# Fitting an antibody to a DUF6881 protein

The target is a DUF6881 domain-containing protein from Chitinophaga: MRYLKVIWMHNFDDEPQFIYSEIGDDAYELRKVEIYKDRSFGVASQEFEFGGTALADQQIPDVDAIAGDAEFLPKEITRDEFEDVWSGCINYLAKKR

The starting design is an antibody Fv: VH: EVQLVQSGAEVKKPGESLKISCKGSGYTFTSYSTHWVRQAPGQRLEWMGSIYTKNGITAYNQKFKDRFVFSLDTSVSTAYLQISSLKAEDTAVYYCARYSVDYLDYWGQGTTVTVSS VL: DIQMTQSPSSVSASVGDRVTITCSASQGLSVFLNWYQQKPGKAPKLLIYHFKRLQSGVPSRFSGSGSGTDFTLTISSLQPEDFATYYCQYGLDMPLTFGGGTKLEIK

Every structure and binding effect described here is computed, not measured. Numbering runs sequentially along each chain.

At the start, heavy-chain Y52 and I57 rest against target M9, while heavy-chain V101 and Y103 meet target E81. Light-chain F32 and L92 cover a hydrophobic patch of target F18, Y20, I35 and V85, and light-chain H50 and R53 engage target D84 on a helix. Each candidate mutates the working design, meaning the best design so far.

1. Against the working design, light-chain L to G at position 29 and L to H at position 92 are predicted to make a far poorer binder. Light-chain L29, in CDR-L1, lies against target F41 and Y92, and light-chain L92, in CDR-L3, against target F18 and I35. Losing hydrophobic cover is a plausible cause, but the candidate cannot be placed reliably, so its contacts are unknown.

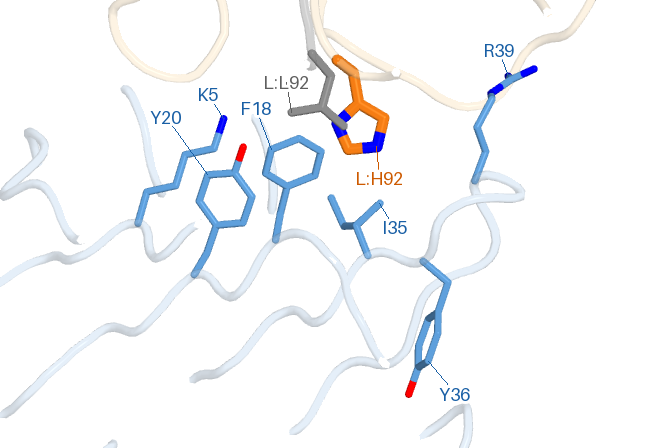
Light-chain L to H at position 92, old side chain gray and new orange, with target residues including F18 and I35 in blue. Only one of the repeated predictions is pictured each time, with dashes for its possible hydrogen bonds; the text follows the consensus of the predictions, so the two can differ.

2. If the heavy chain takes I to F at position 57 and S to G at position 100, predicted binding goes up. In CDR-H2, the larger ring keeps the contact with target M9 and adds target N11. Position 100, in CDR-H3, only grazes target K75 either way. Heavy-chain S31 and K54 gain hydrogen bonds, while heavy-chain V101 loses its bond to target K5. Either mutation could be responsible, and both carry forward.

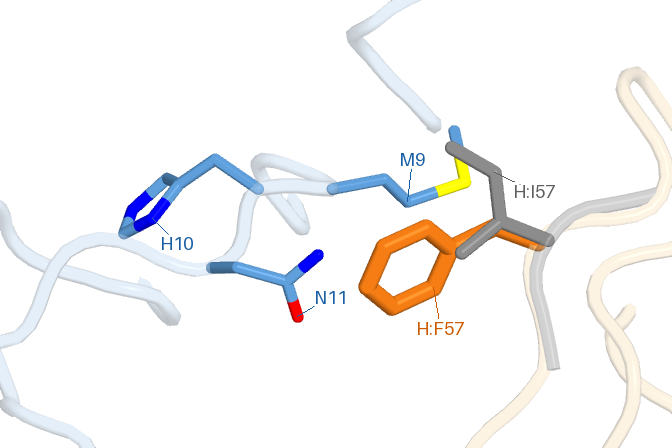
Heavy-chain I to F at position 57 near target M9 and N11, with the old binder laid onto the new pose.

3. By the model's reckoning, heavy-chain F to V at position 57 and G to N at position 100, with light-chain M to P at position 94, give a far weaker binder. The valine hardly reaches target M9, the asparagine only brushes target K75 and E81, and the CDR-L3 proline gives up methionine's contact with target K37. Heavy-chain K54 also loses its hydrogen bonds to the target backbone. These losses may outweigh the bonds gained elsewhere.

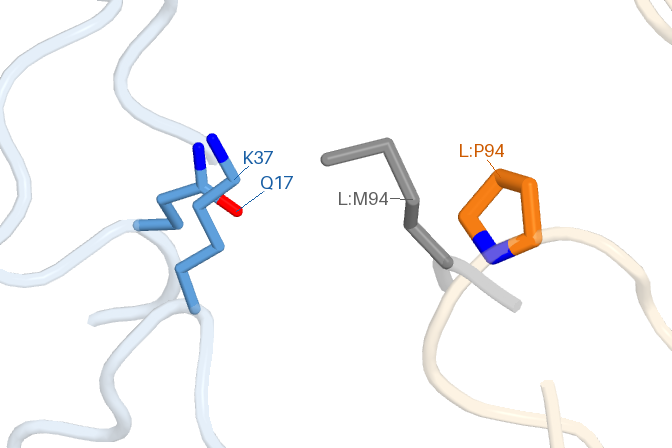
Light-chain M to P at position 94, with target Q17 and K37.

4. Checked in silico, heavy-chain Y to D at position 32 looks like a wash. This CDR-H1 residue trades packing against target K75 for a salt bridge to it, while heavy-chain S31 loses its backbone hydrogen bond to that lysine. The changes may cancel, and the working design keeps tyrosine.

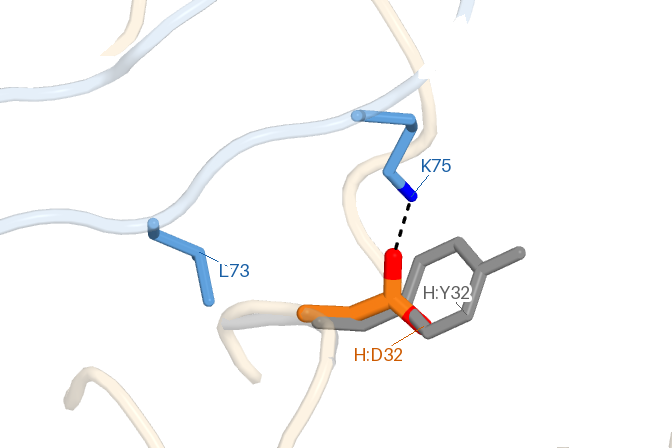
Heavy-chain Y to D at position 32, with target L73 and K75.

5. Under heavy-chain Y to F at position 52 and V to I at position 101, the interface is expected to weaken. Without its hydroxyl, the CDR-H2 ring keeps target M9 and L73 but loses I7. The bulkier CDR-H3 side chain keeps target I77 but loses K75 and E81, and heavy-chain Y103 no longer hydrogen-bonds to target E81. The fit here may be sensitive even to conservative swaps.

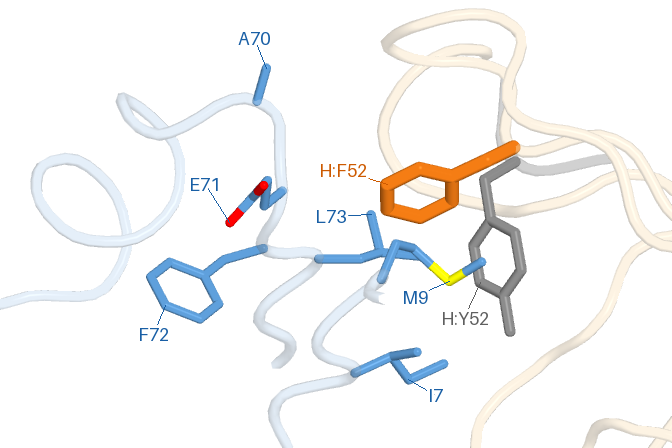
Heavy-chain Y to F at position 52, with target I7, M9 and L73.

6. Heavy-chain Y to D at position 32, with light-chain F to I at position 32 and H to K at position 50, is predicted to leave a much poorer binder than the working design. The aspartate forms a salt bridge with target K75, and the CDR-L2 lysine with target D84, where histidine made a hydrogen bond. But the CDR-L1 isoleucine only skims target V85, abandoning target Y20 and I35, and the antibody shifts. Since the aspartate alone is neutral, suspicion falls on the light-chain pair.

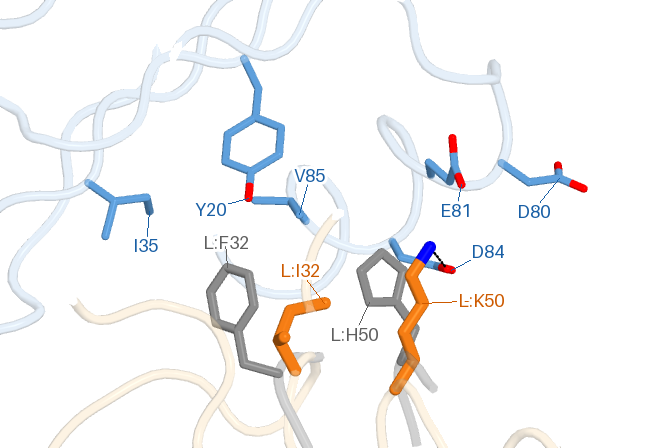
Light-chain H to K at position 50 and F to I at position 32, with target Y20, I35, D84 and V85.

7. If light-chain Y to F at position 49 and R to K at position 53 are applied, computed binding falls sharply. Framework position 49 loses a faint contact with target E81. In CDR-L2, arginine pairs with both target D80 and D84, whereas lysine holds only D84. Arginine's broad charged group probably suits this acidic helix better, though the mutations are not tested separately.

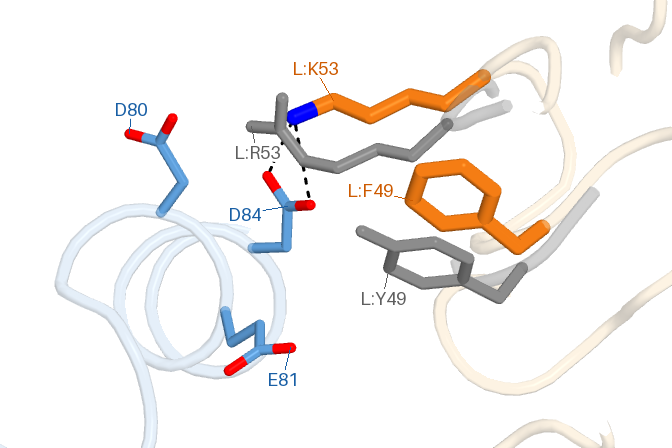
Light-chain R to K at position 53 and Y to F at position 49, with target D80, E81 and D84.

8. The model rates light-chain S to L at position 30 a stronger binder than the working design. The CDR-L1 serine has no lasting target contact, while leucine settles against target F41 and Y92, taking over from light-chain L29. Heavy-chain F57 loses touch with target M9. Position 30 may be a better place from which to cover the aromatic rings, and the mutation carries forward.

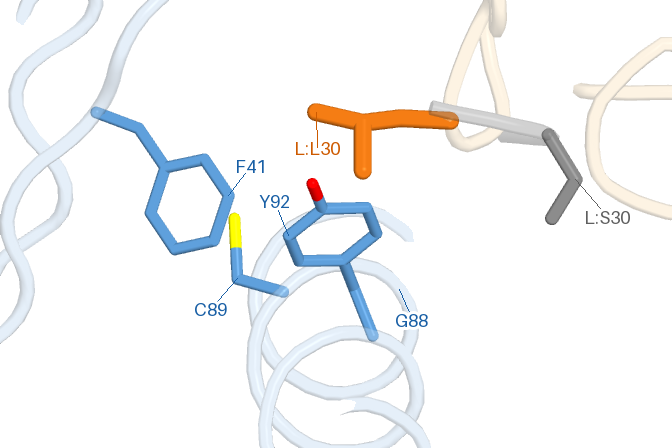
Light-chain S to L at position 30, with target F41, C89 and Y92.

9. In silico, heavy-chain K to R at position 54 looks like an even trade. The CDR-H2 lysine hydrogen-bonds to the backbone of target A67 and touches target A70, whereas arginine leans on A67. Keeping a long, positive side chain may be why little changes. The working design stays as it is.

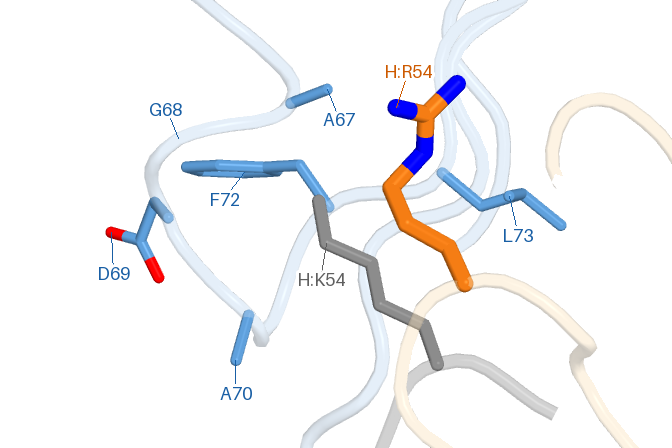
Heavy-chain K to R at position 54, with target A67, D69 and A70.

10. Under heavy-chain Y to K at position 52 and light-chain Y to E at position 49, the modelled interface becomes weaker. The lysine meets target N11 instead of I7 and M9, and the glutamate swaps a glancing contact with target E81 for a salt bridge to target K5. The antibody sits differently altogether, so the lost aromatic packing is only one possible cause.

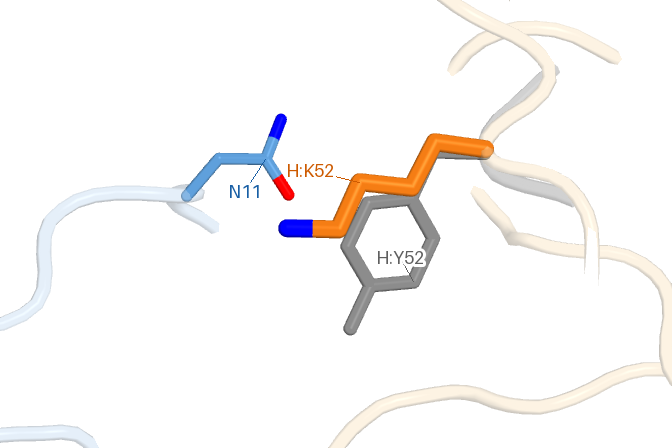
Heavy-chain Y to K at position 52 near target N11, with the old binder laid onto the new pose.

11. Against the working design, heavy-chain G to N at position 100 and V to G at position 101, plus light-chain L to F at position 92, are predicted to bind far more poorly. The asparagine makes only marginal contacts, and phenylalanine covers target F18 and I35 as leucine does. Glycine gains a backbone hydrogen bond to target K5 but lacks valine's packing against target I77 and E81, which may account for part of the loss.

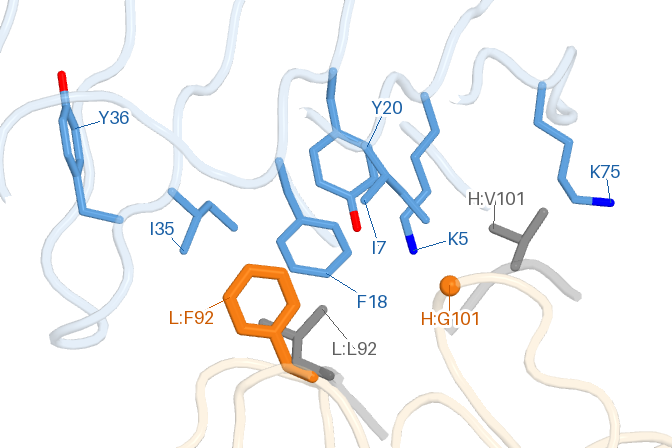
Light-chain L to F at position 92 and heavy-chain V to G at position 101, with target K5, F18 and I35.

12. If the heavy chain takes S to E at position 31, predicted binding stays about flat. This CDR-H1 position loses its backbone hydrogen bond to target K75, and glutamate merely brushes target L73 and K75. A new hydrogen bond from heavy-chain Y32 to that lysine may compensate. The mutation is not kept.

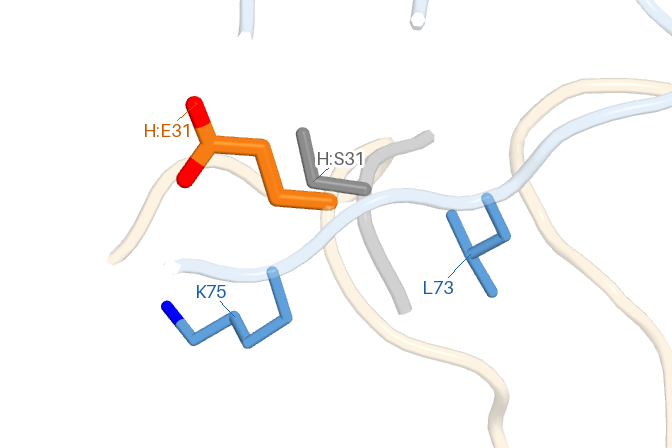
Heavy-chain S to E at position 31, with target L73 and K75.

13. By the model's reckoning, light-chain Y to R at position 49 binds about as well as the working design. Tyrosine grazes target E81, and arginine grazes target E81 and D84 without forming a salt bridge. Opposite charge nearby is apparently not enough. Contacts elsewhere are both gained and lost, and tyrosine stays.

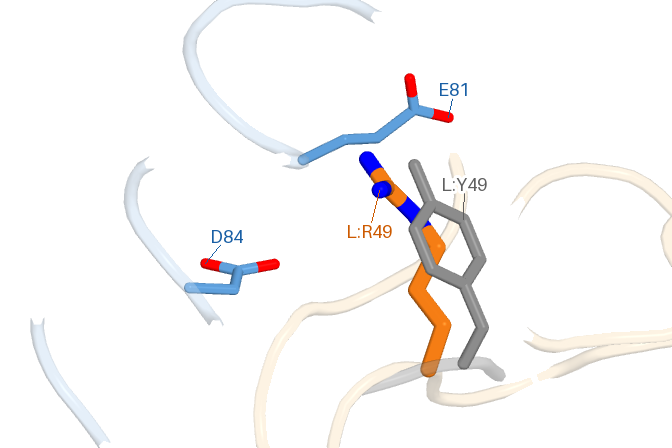
Light-chain Y to R at position 49, with target E81 and D84.

14. Checked in silico, heavy-chain Y to W at position 32, Y to F at position 52 and D to A at position 102 look like a major downgrade. The original tyrosines touch target K75, I7 and M9, while the CDR-H3 aspartate forms a salt bridge with target K5 and a hydrogen bond with target Y20. Alanine's side chain can make neither bond, but without a trustworthy placement for this candidate, the cause remains uncertain.

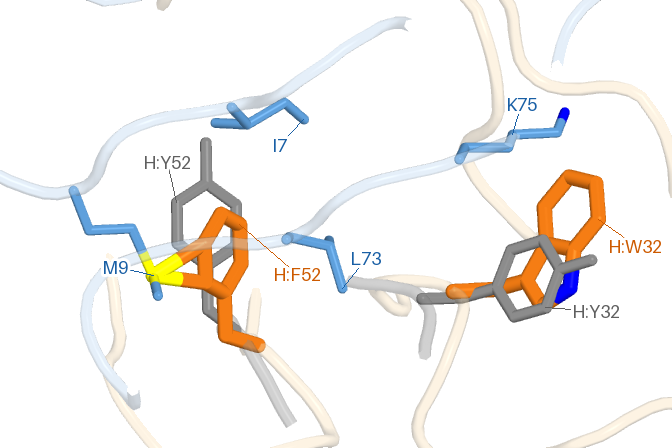
Heavy-chain Y to F at position 52 and Y to W at position 32, with target I7, M9, L73 and K75.

15. Under heavy-chain Y to D at position 32 and K to R at position 54, with light-chain L to Y at position 96, the interface is predicted to strengthen. The aspartate replaces packing with a salt bridge to target K75. The arginine trades lysine's hydrogen bond to target A67 for packing there and a salt bridge to target D64. Position 96, in CDR-L3, has no stable target contact before or after. Each heavy-chain mutation is neutral alone in earlier candidates, so they may cooperate, or the new tyrosine may act indirectly. All three are kept.

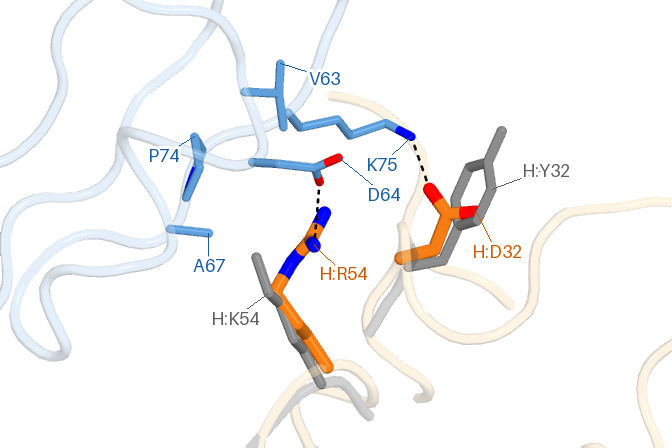
Heavy-chain K to R at position 54 and Y to D at position 32 near target D64, A67 and K75, with the old binder laid onto the new pose.

The best design overall is candidate 15, which inherits the mutations of candidates 2 and 8 and is predicted to bind far better than the start, with a confidently modelled interface.

Its sequence is: VH: EVQLVQSGAEVKKPGESLKISCKGSGYTFTSDSTHWVRQAPGQRLEWMGSIYTRNGFTAYNQKFKDRFVFSLDTSVSTAYLQISSLKAEDTAVYYCARYGVDYLDYWGQGTTVTVSS VL: DIQMTQSPSSVSASVGDRVTITCSASQGLLVFLNWYQQKPGKAPKLLIYHFKRLQSGVPSRFSGSGSGTDFTLTISSLQPEDFATYYCQYGLDMPYTFGGGTKLEIK

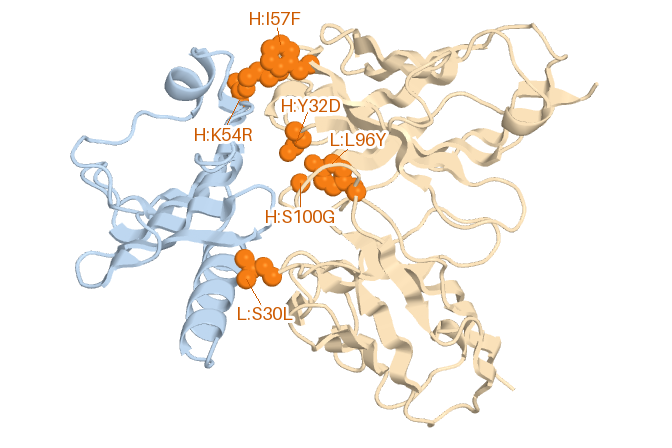
The final complex, with the target pale blue, the binder pale orange and side chains that differ from the start as orange spheres.

On the light chain, the predictions favor hydrophobic cover: leucine at position 30 against target F41 and C89, an aromatic ring at 32 over target Y20, I35 and V85, and leucine at 92 on target F18. They also favor light-chain H50 and R53 facing the acidic helix that carries target D80, E81 and D84.

On the heavy chain, they favor aromatic Y52 and F57 against target L73 and M9, with compact side chains at 100 and 101, here glycine and valine. Complementary charges complete the fit: aspartates at 32 and 102 for target K75 and K5, and arginine at 54 for target D64.

Only light-chain L30 shows a predicted gain in isolation, so the other preferences rest on contacts and combined mutations. With that caution, the predictions argue against shrinking hydrophobic contact residues, replacing heavy-chain Y52 or D102 or light-chain R53, and counting on a new salt bridge to repay lost packing.